Biochemist: The site on our target, a HEPN domain-containing protein from Actinomycetes, is a largely nonpolar helical surface with charged residues around it. How does a small binder cover the greasy part while satisfying the polar groups nearby?

The target sequence is: MARWPRGEATIERLLAAGDLDAIDRSASDGGPLLAQAQRRLKIAEAALDIDTDGAYTNAYDAARLAATALLTQQGLRPTTRGGHRAVEEALLAQFGQGFAKFGVMRRRRHELDYPAATYTESSREEAEGAVGVARLFLDASKKILAELGFFDS

The starting 68-residue minibinder is: MTEEELEELAEKIREFVKNKGSLEEKIELAFDEVEEAFKNGELDVSEKFGLLVDLYEYLVEEYKKENQ

This is the structural model for those sequences.
């Protein structure tokens, strides 16, 4: 059985604000999202020799799908209002500093997709780092998915 | 566990794997130690996730330092 040592108040706030939705227990299976995340990770790995920004963006997508899988397993779903921010807030509250790199990746990916005047393309080293973080995040998520319980505050 | 107790466990695991072969082997052993602690009731799922991430990051960073 899963335990919730922290983050319960944050999850309740996000639900009340409409940044997260509760979903039915019959739909609370994060496995398919982890499978999708694995496919995005493979795309990111392949893109390293072609398009480092694309590799970074796909690595972020893999991490986001894995994070969304963790929420889905608990019966939670980000809304359009909450978006990727709600995913970040929820999981940071539940998992703490172990989830901090997701936010860094989310903000960097935004820069790559929506360049400002100071835009700098990602280097191969930076993209490789993102792929590594995404792989780590996916692997850690796989190891805990079955241990997550339905959120029933 | 307290944050202090979690850091102590992480440190024990880091010391345990310090001289244990390749980067891949160290990661595997570190993850096994975390799983054991979880199965023994020493960790909750949030703590398990955090330790997996922290240990992986540590080992990759140490590998990079040794290979620069």
């Amino acid at each position: 059985m899963a335990r919730w040592p922290r983050g319960e108040a944050t999850i309740e706030r996000l639900l009340a604000a409409g940044d997260l939705d509760a979903i039915d227990r019959s739909a609370s299976d994060g496995g398919p999202l982890l499978a999708q995340a694995q496919r995005r990770l493979k795309i990111a790995e392949a893109a390293l020799d072609i398009d480092t920004d694309g590799a970074y963006t796909n690595a972020y997508d893999a991490a986001r799908l894995a994070a969304t899988a963790l929420l889905t397993q608990q019966g939670l779903r980000p809304t359009t209002r909450g978006g990727h921010r709600a995913v970040e807030e929820a999981l940071l509250a539940q998992f703490g500093q172990g989830f901090a790199k997701f936010g860094v990746m989310r903000r960097r990916r935004h820069e790559l997709d929506y360049p400002a005047a100071t835009y700098t393309e990602s280097s191969r080293e930076e993209a490789e780092g993102a792929v590594g973080v995404a792989r780590l995040f996916l692997d850690a998520s796989k190891k805990i998915l079955a241990e997550l319980g339905f959120f029933d505050s | 566990m307290t944050e202090e107790e979690l850091e102590e466990l992480a440190e024990k695991i880091r010391e345990f794997v310090k001289n244990k072969g390749s980067l891949e082997e160290k990661i595997e052993l570190a993850f096994d130690e975390v799983e054991e602690a979880f199965k023994n009731g020493e960790l909750d799922v949030s703590e398990k996730f955090g330790l997996l991430v922290d240990l992986y990051e540590y080992l990759v960073e140490e590998y990079k330092k040794e290979n620069q």

Structural biologist: It lays its third helix across the site, with help from the second. All structures and binding effects here are computed, not measured. We compare each mutant with the template, meaning the best design so far.

Biochemist: Binder V45, in helix 3, rests against target I144 and L148. Would V45->I outcompete the template?

Structural biologist: Plausibly not; the predictions are evenly matched. Isoleucine keeps those contacts and reaches target W4 and E147. The extra carbon seems to fit without adding much, so valine stays.

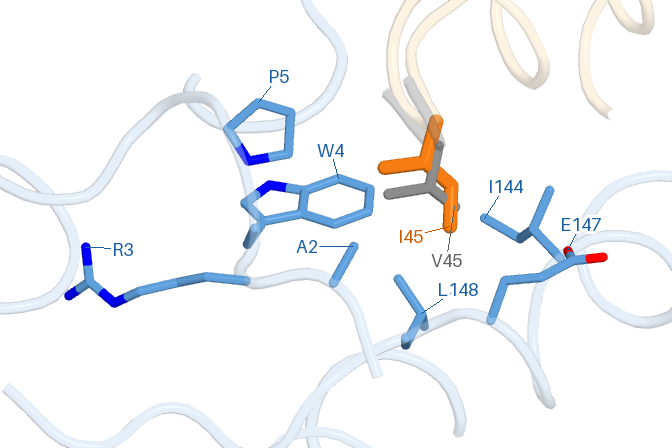
V45->I near target W4, I144, E147 and L148, with the old side chain gray, the new one orange and target residues blue. Only one of the repeated predictions is pictured each time, with dashes for its possible hydrogen bonds; a bond that most other predictions lack is treated as absent in the text.

Biochemist: Binder D44, in the loop before helix 3, touches target P5. Is binding enhanced by D44->V?

Structural biologist: No, it is predicted to be greatly diminished, and no reliable pose emerges. The proline contact hardly explains that. Aspartate often caps the start of a helix, a job valine cannot do, so the binder's own structure may suffer.

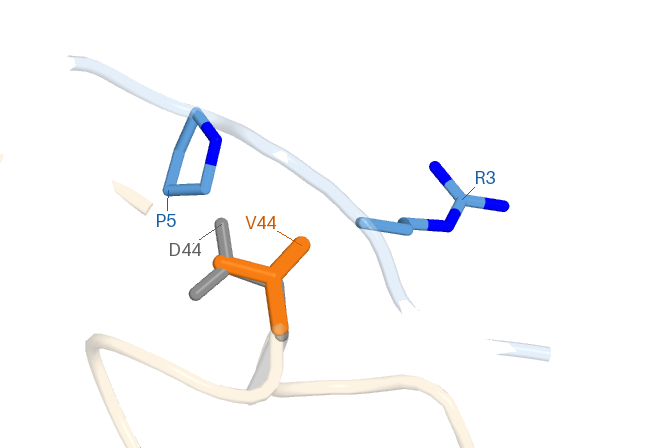
D44->V laid onto the template's pose, near target R3 and P5.

Biochemist: Binder G50, in helix 3, only grazes target G98. Would you keep G50->Q or drop it?

Structural biologist: Keep it; predicted binding improves, and this becomes the template. Glutamine brushes target F95, Q97 and G98, while binder F31 loses touch with target K143. Such light contacts explain little, but replacing a flexible glycine may steady the helix.

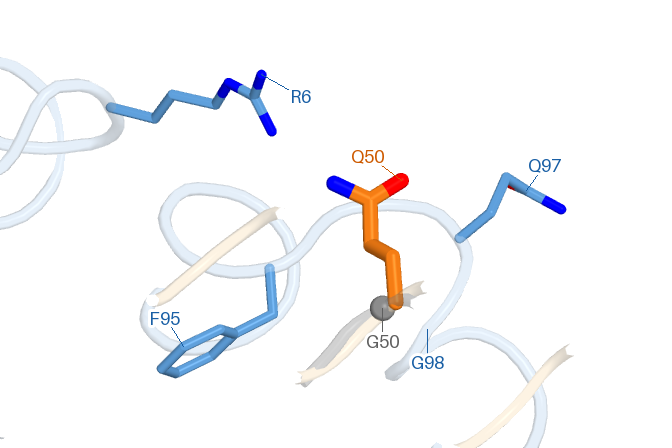
G50->Q with target R6, F95, Q97 and G98.

Biochemist: Binder K48 lies against target K143 and I144 and hydrogen-bonds to the K143 backbone. Does K48->F enhance binding?

Structural biologist: No, it sharply reduces predicted binding, leaving no trustworthy placement. Lysine offers a nonpolar stem with a hydrogen-bond donor at its tip. A rigid ring cannot donate that bond and may crowd the target helix.

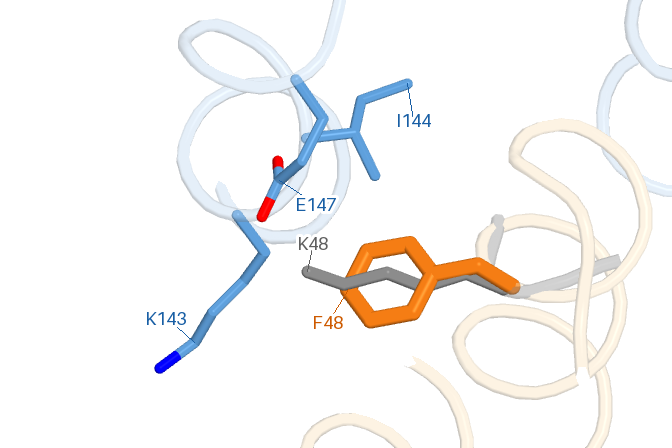
K48->F laid onto the template's pose, beside target K143, I144 and E147.

Biochemist: In this template, binder V45 contacts target W4, I144 and L148. Would V45->M outcompete it?

Structural biologist: No, it would plausibly lose by a wide margin, and its pose is uncertain. Methionine is hydrophobic, but long and unbranched. Since isoleucine is tolerated, shape probably matters here as well as greasiness.

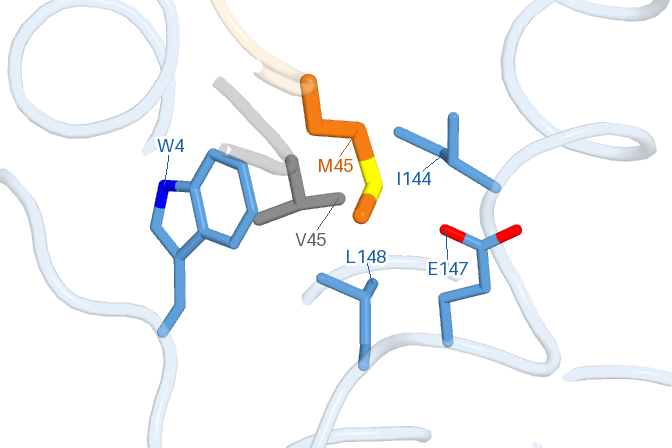
V45->M among target W4, I144, E147 and L148.

Biochemist: Binder S46 touches target R6 and F95 and hydrogen-bonds to the backbone of Q94. Is binding enhanced by S46->N?

Structural biologist: No, the prediction has it diminished. Asparagine keeps the hydrogen bond and F95, but trades R6 for target W4. Binder V45 picks up target E147, while binder F49 loses target G98. The larger side chain may nudge the helix out of its preferred seat.

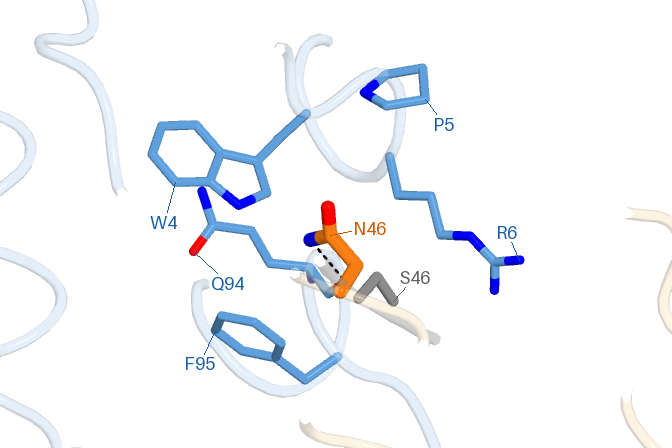
S46->N with target W4, P5, R6, Q94 and F95.

Biochemist: Binder D54, further along helix 3, has no consistent partner on the target. Keep D54->F or drop it?

Structural biologist: Keep it; modelled binding improves, so the template now carries G50->Q/D54->F. The ring settles against target Q97 and G98, and binder F31 regains target K143. Glycine leaves an exposed patch of backbone that a flat ring could cover well, and losing aspartate may also favor the helix.

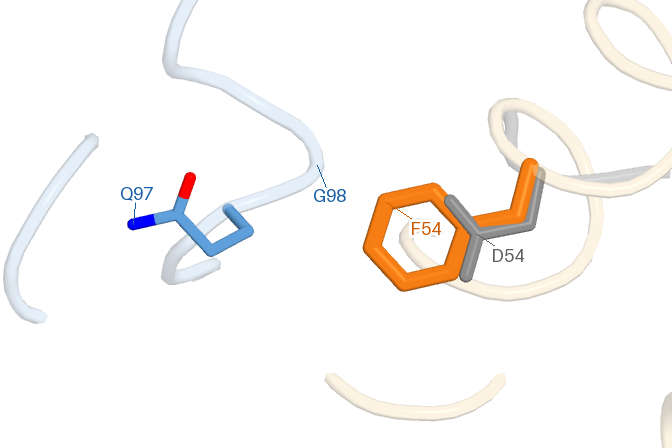
D54->F beside target Q97 and G98.

Biochemist: Binder F49 sits among target F95, G98, F99, A140 and I144. Does F49->H enhance binding?

Structural biologist: No, computed binding falls steeply, with no dependable pose. Histidine is aromatic too, but smaller and polar. In this nonpolar pocket, its nitrogens would probably give up water without finding replacement partners.

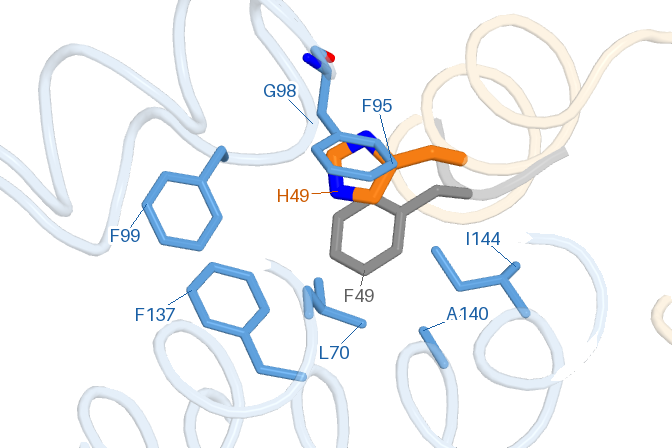
F49->H laid onto the template's pose, among target L70, F95, G98, F99, F137, A140 and I144.

Biochemist: Back to binder V45, against target W4, I144 and L148. Would V45->N outcompete the template?

Structural biologist: No, it is expected to lose badly, and the model cannot place it with confidence. Asparagine is near valine in size, but its amide likely suits those hydrophobic neighbors poorly, and it lacks valine's branch next to the backbone.

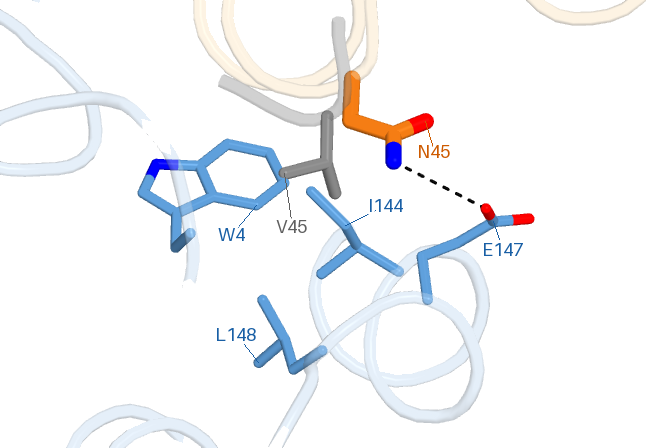
V45->N among target W4, I144, E147 and L148.

Biochemist: Binder E47 forms a salt bridge with target R6. Is binding enhanced by E47->Q?

Structural biologist: No, it is essentially unaltered in the prediction, so glutamate stays. Glutamine only skims R6, and binder V45 loses target W4. The bridge may be worth little because water competes for both charges.

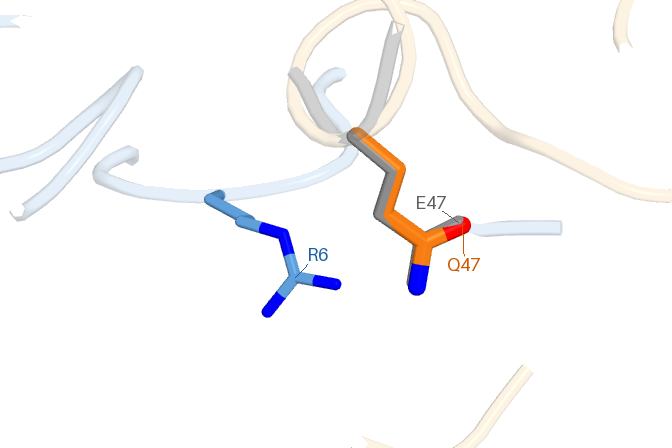
E47->Q next to target R6.

Biochemist: Binder N19 is in a loop and makes no lasting contact with the target. Keep N19->G or drop it?

Structural biologist: Either way; predicted binding doesn't shift. Glycine makes no contact either, and the loop apparently accommodates it. The template keeps asparagine.

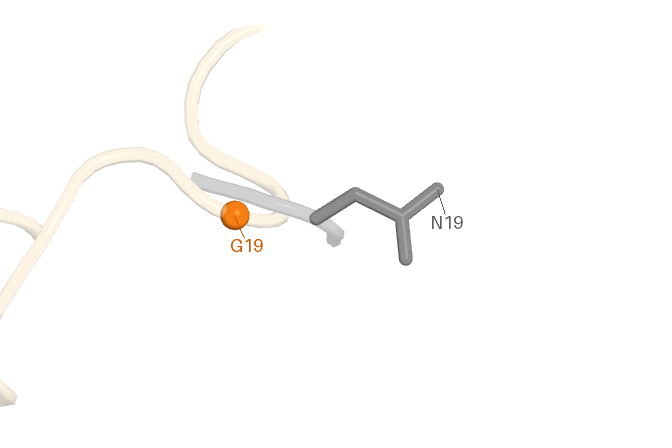
N19->G, with no target residue close enough to be drawn.

Biochemist: Binder L52 leans on target A140 and K143. Does L52->A enhance binding?

Structural biologist: No, it is predicted to reduce binding severely, and the pose becomes unreliable. Leucine covers the small alanine and probably the lysine's hydrocarbon stem. A lone methyl group would likely leave a gap between the helices.

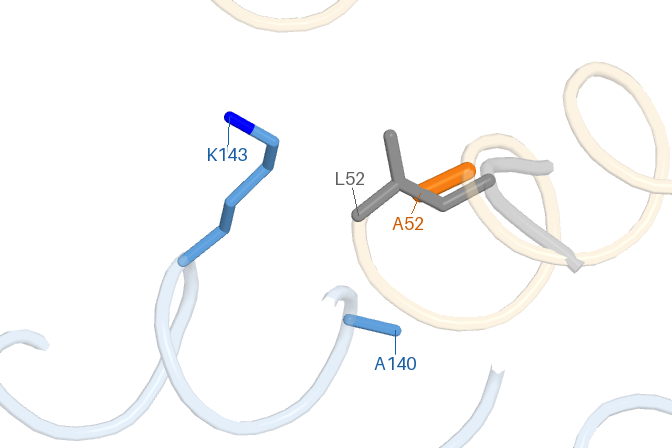
L52->A facing target A140 and K143.

Biochemist: Binder V53 contacts target L136 and F137. Would V53->M outcompete the template?

Structural biologist: No, plausibly it would lose. Methionine keeps both and adds target G98, and binder E3 reaches target Q97. However, binder F54 loses G98 and binder E57 loses L136. The longer side chain may gain its reach by displacing its neighbors.

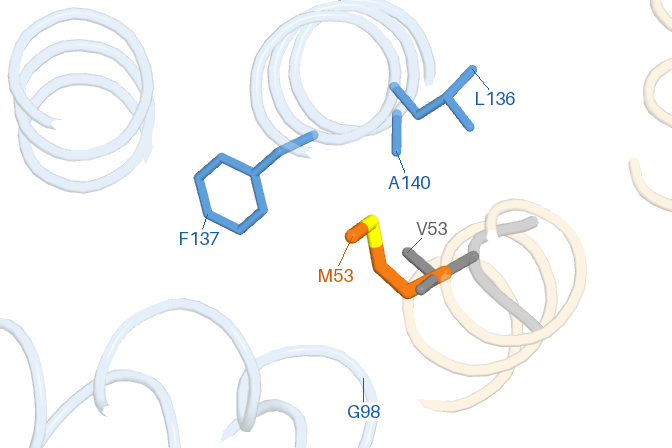
V53->M with target G98, L136, F137 and A140.

Biochemist: What about V45->A, at the binder valine that meets target W4, I144 and L148? Is binding enhanced?

Structural biologist: No, modelled binding is heavily diminished, without a convincing pose. Alanine is probably too short to fill the space. Taken with isoleucine, methionine and asparagine, this suggests a need for a hydrophobic side chain branched at the beta carbon.

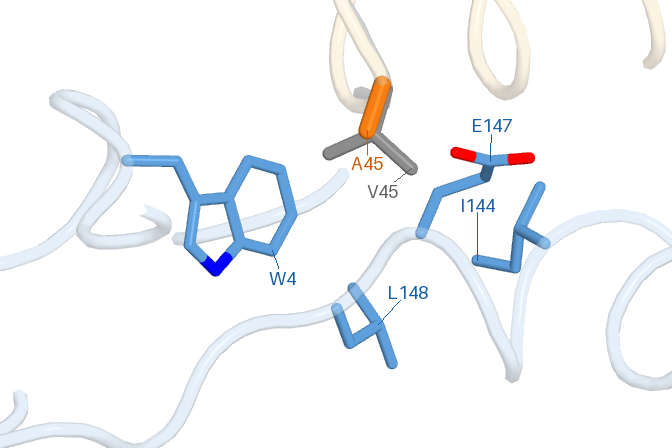
V45->A laid onto the template's pose, near target W4, I144, E147 and L148.

Biochemist: With F54 in the template, binder S46 touches target W4 and R6 and still bonds to the Q94 backbone. Would you keep S46->N in this background?

Structural biologist: Drop it; predicted binding suffers again. The hydrogen bond survives, but asparagine now lies against target P5 and F95, and binder V45 loses W4. In both backgrounds the surrounding contacts shift, which suggests that serine's small size matters.

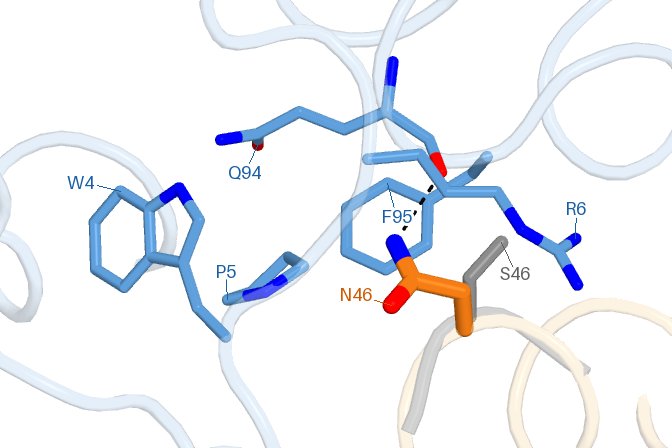
S46->N alongside target W4, P5, R6, Q94 and F95.

Biochemist: Binder F31, in helix 2, touches only target K143. Does F31->W enhance binding?

Structural biologist: Yes, it enhances predicted binding greatly, and joins the template. Tryptophan spreads across target L136, D139, A140 and K143. Its larger ring system probably covers a stretch of helix beyond phenylalanine's reach. The gain comes even though binder F54 loses target Q97 and G98.

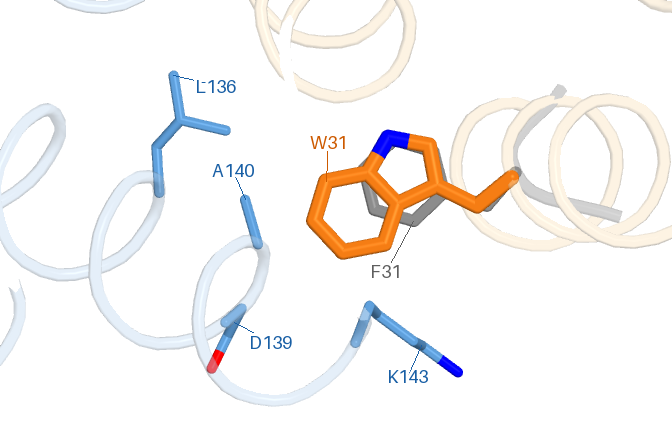
F31->W against target L136, D139, A140 and K143.

Biochemist: Binder Y56 rests on target L136. Would Y56->R outcompete the template?

Structural biologist: Plausibly not; they look evenly matched, so tyrosine stays. Arginine keeps L136 and forms a salt bridge with target D139, while binder F54 recovers target Q97 and G98. The new ion pair may merely offset the loss of the ring and the cost of shedding water.

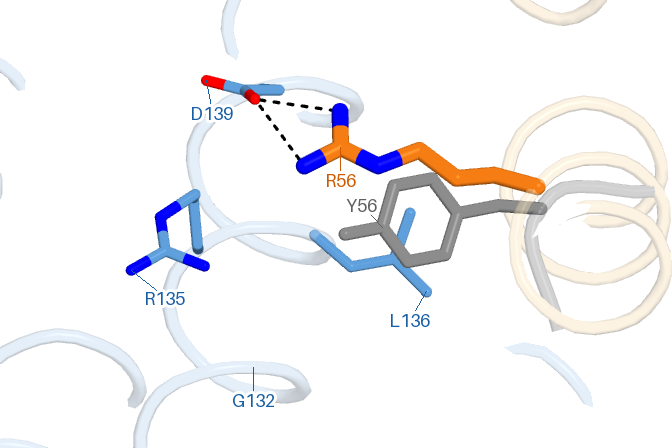
Y56->R with target G132, R135, L136 and D139.

Biochemist: Which design comes out best overall?

Structural biologist: The one carrying F31->W/G50->Q/D54->F. It is predicted to bind far better than the starting design, and its modelled interface is confident.

Its sequence is: MTEEELEELAEKIREFVKNKGSLEEKIELAWDEVEEAFKNGELDVSEKFQLLVFLYEYLVEEYKKENQ

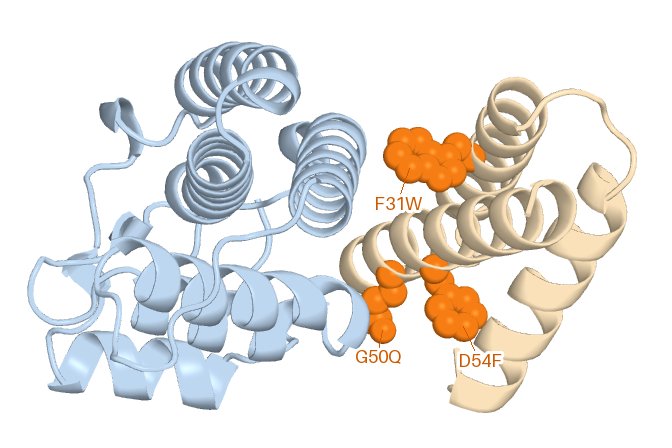
The whole final complex, with the target pale blue, the binder pale orange and the side chains that differ from the start as orange spheres.

Biochemist: So what does this target want from a binder?

Structural biologist: The predictions favor a closely fitted hydrophobic face on helix 3. That means phenylalanine at binder 49 for the pocket around target F95, F99 and I144, and leucine at 52 over target A140. Binder 45 takes valine or isoleucine against target I144 and L148, and 53 prefers valine to methionine. From helix 2, tryptophan at 31 extends the coverage from target L136 to K143.

Around that core, they favor binder K48 and S46, which bond to the target backbone at K143 and Q94, and aspartate at binder 44. Glutamine at 50 and phenylalanine at 54 also help, though perhaps through the helix itself, since F54 has no steady target contact in the final model.

The things to avoid are polar groups at binder 45 or 49, truncation at 45 or 52, methionine at 45 or 53, asparagine at 46, and hydrophobic replacements like valine at 44 or phenylalanine at 48. Removing the salt bridge to target R6 or adding one to target D139 barely changes predicted binding, so fit in the core deserves attention first.